User: The target is the Hpt domain-containing protein from a Gammaproteobacteria bacterium.

Target sequence: MTEFSGGDDPILRELLPGYLARREEELKMLDEALKNKDFSTLRTIGHNLFGSGGAYGLIRVSELGRQLEVAAQQADSEEIQSTIQQMREFLSNLSI

Starting binder: SEFEFYDDPDTAELREKLMKRFRAFEKKNREELKGLSRSEKLDLFLDDLEKNGYMKFESRFQRLFYKQMLNQ

Co-folded model of the target and the binder:
């Protein structure tokens, strides 16, 4: 069983539903932080998404996390908004 | 740093679960691991996870992140 059936990882499979649910809730925090121009919070969330996305094998979450972190460091509200929408779209396609 | 550990619940949960497996791996393989550094033991552990189908590292970044997370 070098490769998991259907691409599943037993360790990650157990944890992934909770991880994704927390990402759905986190979208609200991202929207609020951007509204308040709280770039420090956005940077921290982005950094955590980069790490945890990579750890959970969700490369797109990791990529969006890095993108968010960089945009927050630059106070680039348009890029932050775009990144949040890309995350929302990605999670919407997974939660079906 | 690239692999900075945060007190993030998602990372902590994964770390705790993997650490339990690492300790079991060390216990089962005590003689084979004797004299190896923690870094060397972790490399063997991560290889073992992948070889035995418990995990498939999608990227070298993911594998390095796991190694750093467990080397805390």
């Amino acid at each position: 069983m070098t490769e998991f059936s259907g691409g599943d990882d037993p360790i990650l499979r157990e944890l992934l539903p909770g991880y994704l649910a927390r990402r759905e809730e986190e979208l609200k925090m991202l929207d609020e932080a951007l509204k308040n121009k709280d770039f420090s919070t956005l940077r921290t969330i982005g950094h955590n998404l980069f790490g945890s996305g990579g750890a959970y094998g969700l490369i797109r979450v990791s990529e969006l996390g890095r993108q968010l972190e960089v945009a927050a460091q630059q106070a680039d509200s348009e890029e932050i908004q775009s990144t949040i929408q890309q995350m929302r779209e990605f999670l919407s396609n997974l939660s079906i | 740093s690239e692999f900075e550990f945060y007190d993030d619940p998602d990372t902590a949960e994964l770390r705790e679960k993997l650490m339990k497996r690492f300790r079991a791996f060390e216990k089962k393989n005590r003689e084979e691991l004797k004299g190896l550094s923690r870094s060397e033991k972790l490399d063997l552990f991560l290889d073992d996870l992948e070889k035995n189908g418990y995990m498939k590292f999608e990227s070298r970044f993911q594998r390095l992140f796991y190694k750093q997370m467990l080397n805390q």

Reply: Every structure and binding change here is a computer prediction, not a measurement.

User: What does isoleucine in place of the binder's Tyr54 do?

Reply: Predicted binding is unchanged. Tyrosine only grazes the target's Asp9, Pro10 and Ile11. Isoleucine settles against Ile11, but the binder's Leu14 loses touch with the target's Tyr56. The starting binder remains the working design.

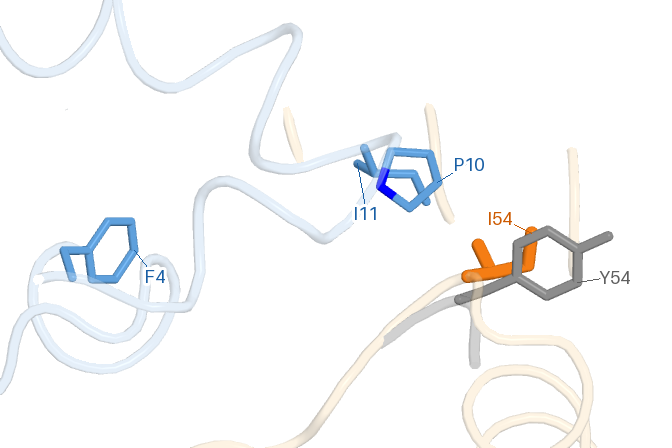
Isoleucine (orange) in place of Tyr54 (gray), with the target's Phe4, Pro10 and Ile11 in blue. In every panel, a dashed line is a polar contact in that particular model; the text counts only contacts that most of the models share.

User: And phenylalanine in place of Leu14?

Reply: The predicted effect is neutral, so leucine stays. In the binder's first helix, it rests against the target's Leu12, Leu15, Ala55 and Tyr56. Phenylalanine keeps these contacts and adds Ile11, suggesting room for a larger hydrophobic group.

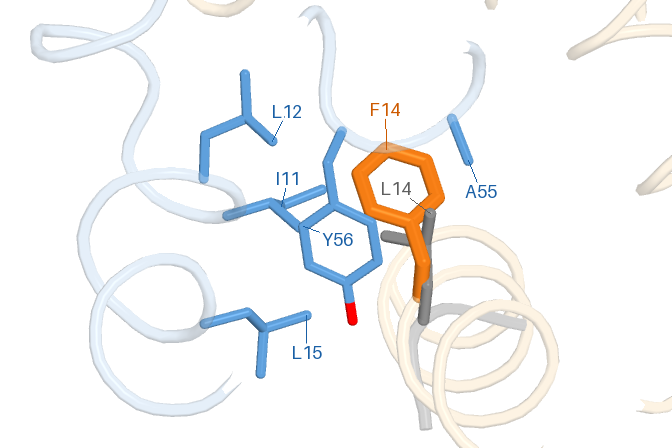
Phenylalanine replacing Leu14, beside the target's Leu12, Leu15 and Tyr56.

User: Tyrosine in place of Leu14?

Reply: This is predicted to weaken binding and is dropped. No reliable bound arrangement emerges. Since phenylalanine is tolerated, the added hydroxyl probably suits this greasy patch poorly.

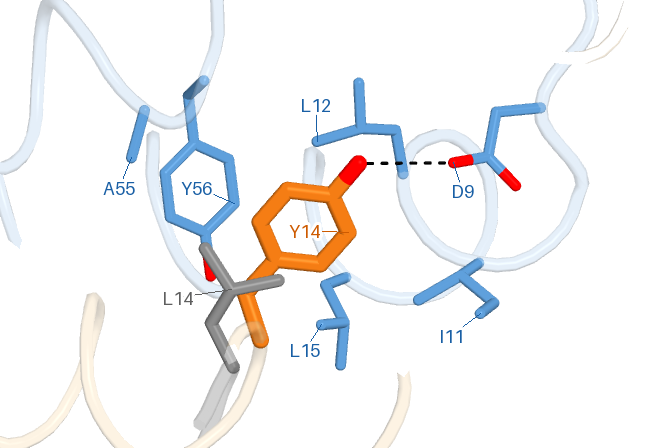
Tyrosine replacing Leu14, near the target's Leu12, Leu15 and Tyr56.

User: What about tyrosine in place of Asp8, with phenylalanine in place of Lys17?

Reply: Predicted binding is reduced, so neither is kept. Asp8 lies against the target's Asn48, while Lys17 touches Ile11 and Leu15 and forms a salt bridge with Glu14. Phenylalanine cannot form that bridge, but the candidate's placement is uncertain and either mutation could be responsible.

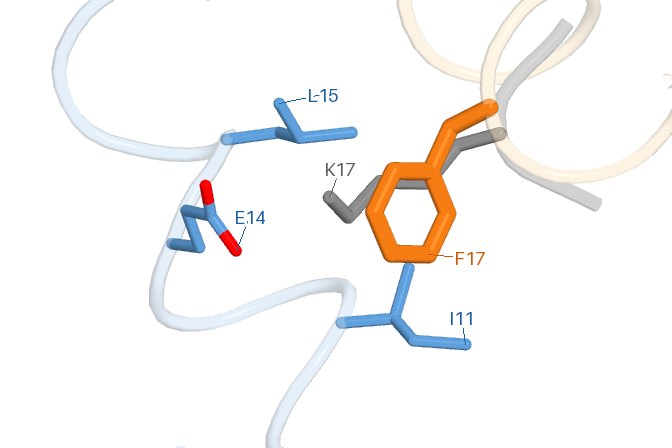
Phenylalanine replacing Lys17, near the target's Ile11, Glu14 and Leu15.

User: Lysine in place of Glu13, plus aspartate in place of Glu58?

Reply: Predicted binding holds steady, and neither is adopted. Glu13 touches the target's Leu15 and pairs with Arg22, whereas lysine puts like charges together. Aspartate, in a binder loop, gains a hydrogen bond to the target's Ser5, which may compensate.

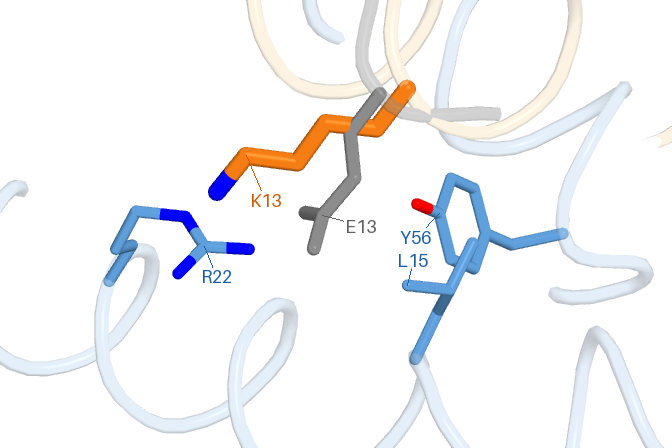
Lysine replacing Glu13, near the target's Leu15, Arg22 and Tyr56.

User: How does arginine in place of Tyr66 fare?

Reply: The predicted effect is negative, so tyrosine stays. From the binder's third helix, it leans on the target's Ala55 and hydrogen-bonds to its backbone. With arginine the complex cannot be modelled confidently; a charge may be unwelcome beside this nonpolar residue.

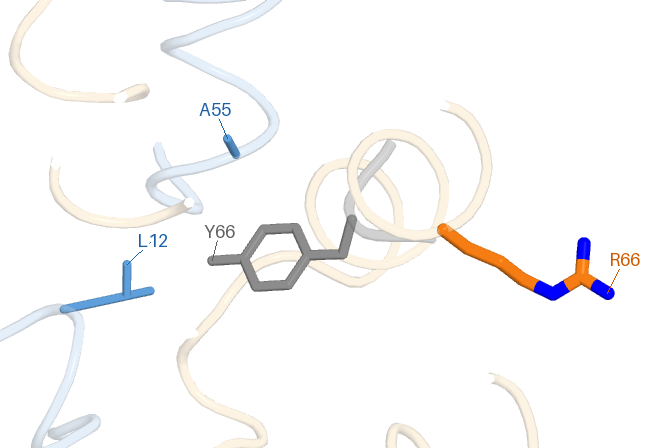
Arginine replacing Tyr66, overlaid on the earlier pose near the target's Leu12 and Ala55.

User: Aspartate in place of Asn52, and leucine in place of Met55?

Reply: Predicted binding is about the same, and both are set aside. Neither residue at 52 makes lasting target contact. Leucine keeps methionine's contacts with the target's Asp9 and Ile11 and adds Leu12, while the binder's Arg21 slips off Ile11.

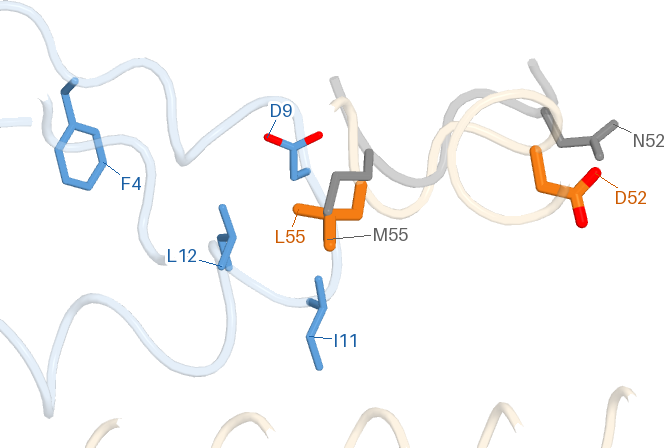
Leucine replacing Met55 and aspartate replacing Asn52, with the target's Asp9, Ile11 and Leu12.

User: Isoleucine in place of Gly53?

Reply: No real change in binding is predicted, so glycine remains. Isoleucine turns a glancing contact with the target's Pro10 into firmer packing, which seems to count for little.

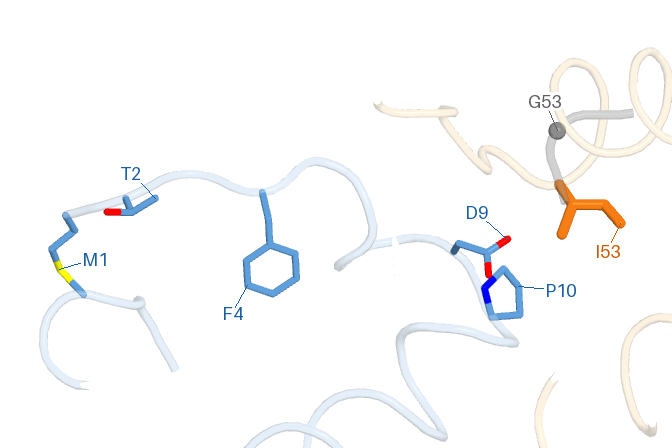
Isoleucine replacing Gly53, near the target's Asp9 and Pro10.

User: Phenylalanine in place of Met55?

Reply: Predicted binding is unchanged, and methionine stays. The ring keeps the target's Asp9 and trades Ile11 for Leu12, while the binder's Arg21 gains a salt bridge to Asp9. This loop position appears to accept several hydrophobic shapes.

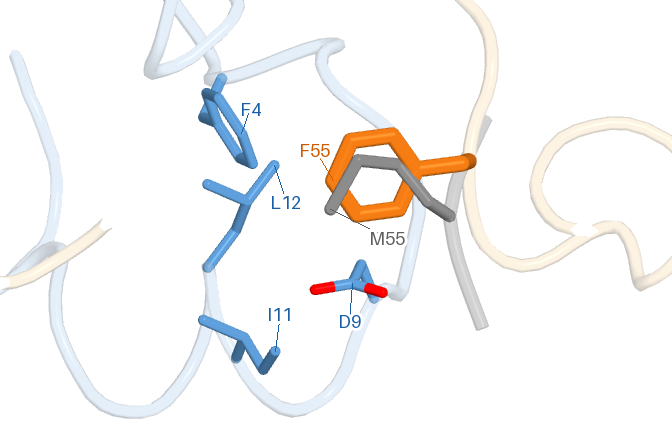
Phenylalanine replacing Met55, near the target's Asp9, Ile11 and Leu12.

User: What about glutamine in place of Glu58?

Reply: It is predicted to strengthen binding, and this candidate becomes the working design. Neither side chain holds a steady target contact here, so contacts do not explain the gain. Removing a negative charge might help against a target that is acidic overall.

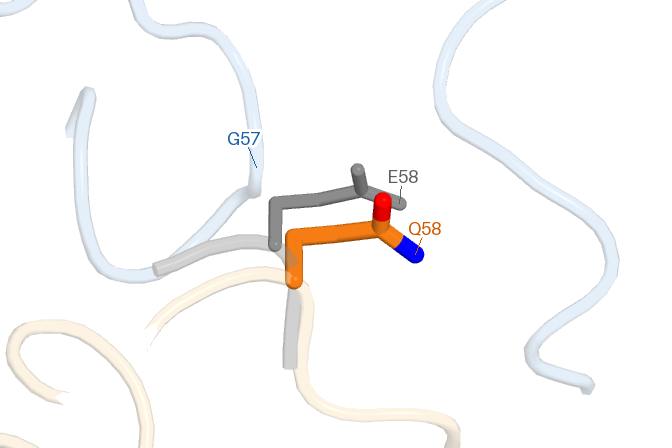
Glutamine replacing Glu58, near the target's Gly57.

User: Alanine in place of Leu14, together with isoleucine in place of Gln62?

Reply: Predicted binding is greatly reduced, and both are discarded. No dependable pose is found. Alanine would remove most of leucine's hydrophobic bulk, and isoleucine cannot make glutamine's hydrogen bond to the backbone of the target's Ala55. Either loss could matter.

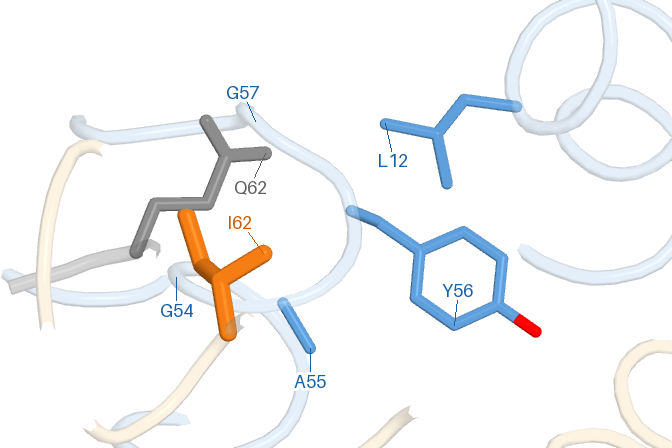
Isoleucine replacing Gln62, near the target's Gly54, Ala55 and Gly57.

User: Glutamate in place of Asp8, with valine in place of Asp10?

Reply: The predicted effect is strongly negative, so both aspartates stay. Asp10 forms salt bridges with the target's Arg22 and Arg23, touches Tyr19 and makes a backbone hydrogen bond with Tyr56. Losing its charge is a plausible cause, though the binder's placement is unresolved and the mutation beside the target's Asn48 may contribute.

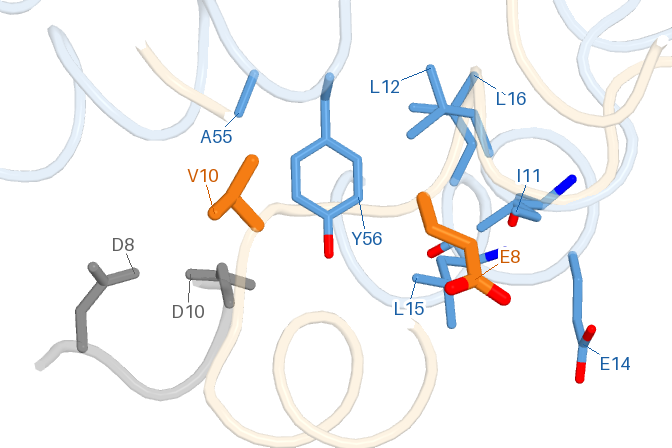
Valine replacing Asp10 and glutamate replacing Asp8, overlaid on the earlier pose, with the target's Leu15, Ala55 and Tyr56.

User: Isoleucine in place of Thr11?

Reply: Predicted binding is improved, and the working design takes it on. Threonine has no stable target contact, whereas the larger, nonpolar isoleucine reaches the target's Ser52, probably filling a gap. The binder's opening loop also shifts: Phe5 meets the target's His47 and Gly51 as Tyr6 leaves His47 and Asn48.

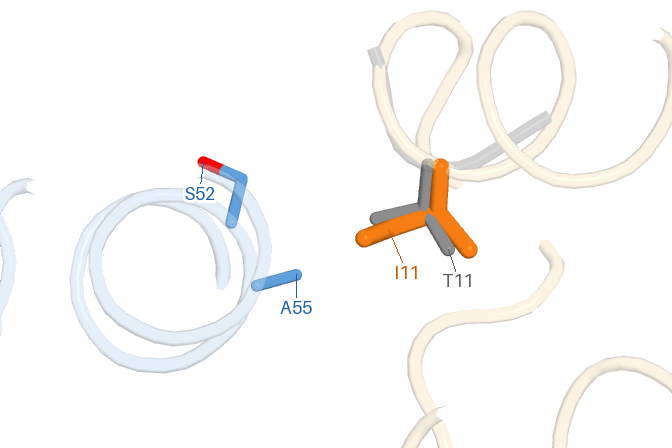
Isoleucine replacing Thr11, beside the target's Ser52 and Ala55.

User: Leucine in place of Phe65, and valine in place of Tyr66?

Reply: The pair is predicted to strengthen binding greatly, and both join the working design. Both original rings rest on the target's Ala55. Valine keeps that contact without the hydrogen bond, and leucine lies on Gly51 and Gly54. The binder's Phe3 now reaches the target's His47, Phe50 and Gly51, displacing Phe5 at His47. The smaller side chains may make room for it, though neither can be credited alone.

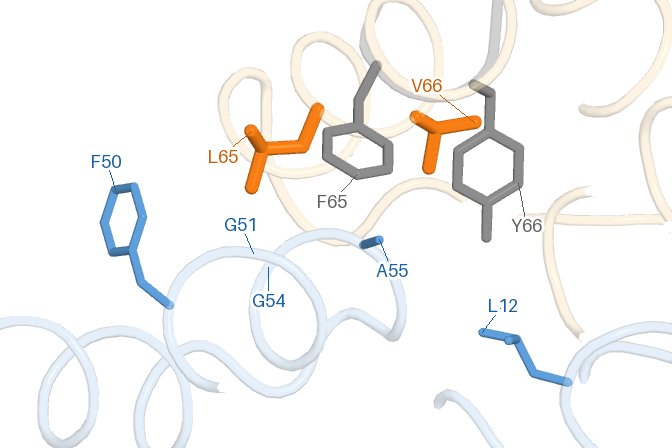
Leucine replacing Phe65 and valine replacing Tyr66, against the target's Gly51, Gly54 and Ala55.

User: Tyrosine in place of Leu65?

Reply: Predicted binding is sharply reduced, so leucine is retained. Tyrosine still covers the target's Gly51 and Gly54 and adds Phe50, but the binder's Phe3 loses its hold on His47, Phe50 and Gly51. The two rings seem to compete for one surface.

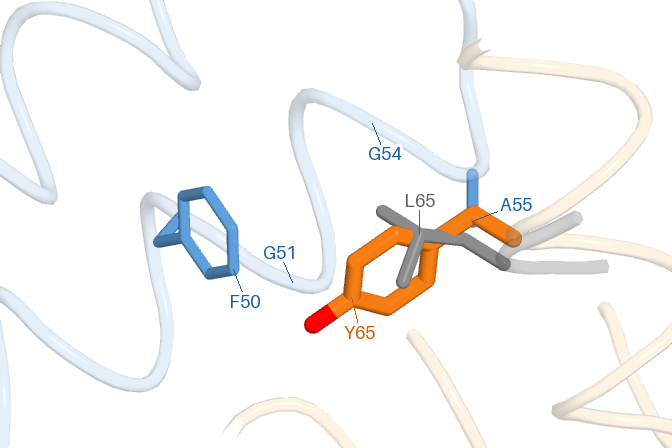
Tyrosine replacing Leu65, against the target's Phe50, Gly51 and Gly54.

User: Threonine in place of Leu14?

Reply: The predicted effect is negative, and leucine stays. Threonine exchanges packing against the target's Leu15, Ala55 and Tyr56 for a hydrogen bond to Tyr56, and the binder's Glu13 loses its bridge to Arg22. A polar bond apparently cannot replace the hydrophobic fit.

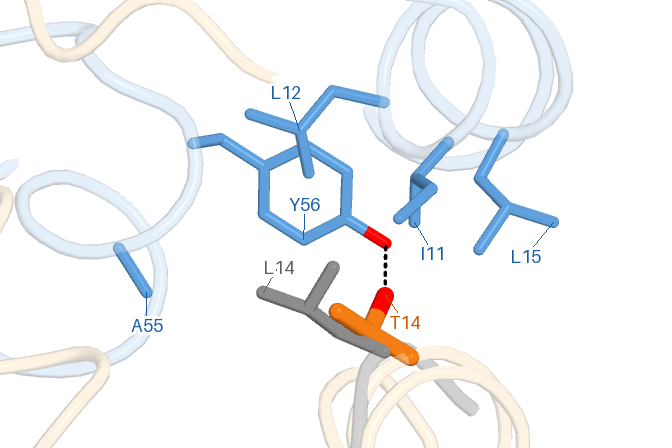
Threonine replacing Leu14, near the target's Leu15, Ala55 and Tyr56.

User: Tryptophan in place of Glu13?

Reply: Predicted binding is essentially unchanged, so glutamate remains. Tryptophan gives up the target's Leu15 and the salt bridge but lies against Arg22. Aromatic rings often pair well with arginine, which may offset the loss.

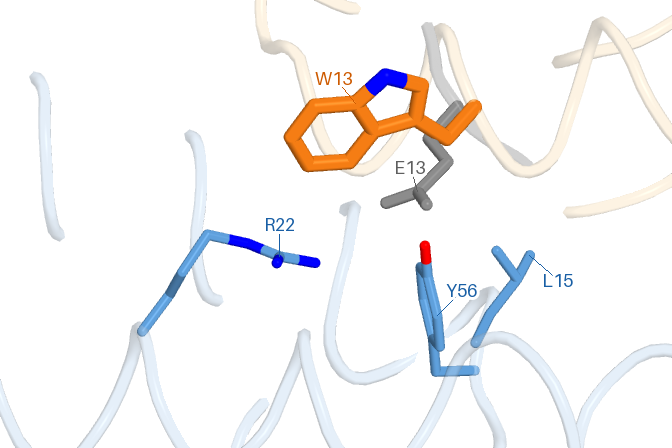
Tryptophan replacing Glu13, beside the target's Leu15, Arg22 and Tyr56.

User: Phenylalanine in place of Asp10?

Reply: This is predicted to weaken binding severely and is not kept. The ring contacts the target's Gly18, Tyr19, Arg22 and Tyr56 and preserves the backbone hydrogen bond, but the salt bridges to Arg22 and Arg23 vanish. The binder's Phe3 and Asp8 also lose contacts. As the valine candidate suggests, this site seems to need a negative charge.

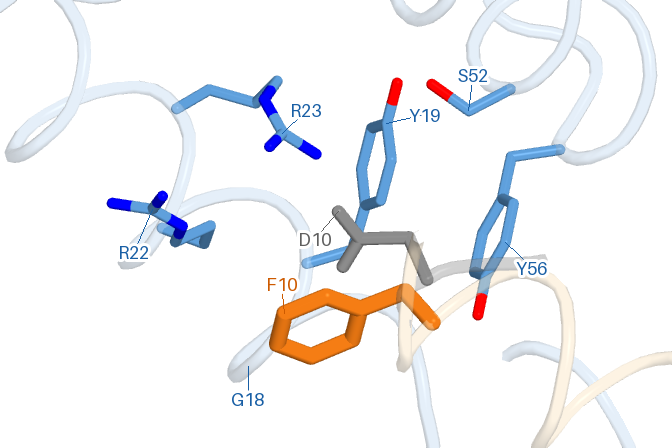
Phenylalanine replacing Asp10, near the target's Tyr19, Arg22, Arg23 and Tyr56.

User: Which design comes out best overall?

Reply: The one carrying Ile11, Gln58, Leu65 and Val66. Its modelled interface is confident, and its predicted binding is greatly improved over the start.

Its sequence: SEFEFYDDPDIAELREKLMKRFRAFEKKNREELKGLSRSEKLDLFLDDLEKNGYMKFQSRFQRLLVKQMLNQ

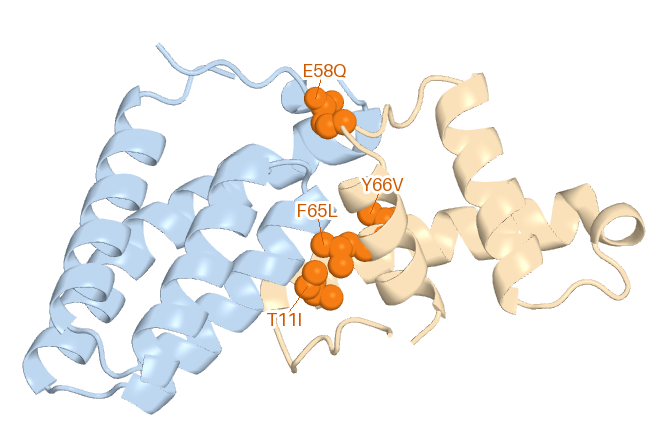
The final complex, with the target pale blue, the binder pale orange and the mutated side chains as orange spheres.

User: What does this target want from a binder?

Reply: The predictions favor two anchors in the binder's first helix: aspartate at 10, facing the target's Arg22 and Arg23, and a sizeable hydrophobic residue at 14, against Leu15, Ala55 and Tyr56. They also favor isoleucine at 11, beside the target's Ser52, and glutamine at 58. Leucine at 65 and valine at 66 together suit the target's flat Gly51, Gly54 and Ala55 surface, apparently leaving the binder's Phe3 room to reach His47 and Phe50.

The binder's Lys17 and Gln62 make polar contacts that look worth keeping, though neither is mutated alone. Positions 13 and 53 to 55 appear tolerant. The predictions argue against hydrophobic residues at 10, hydroxyl-bearing ones at 14, tyrosine at 65 and arginine at 66.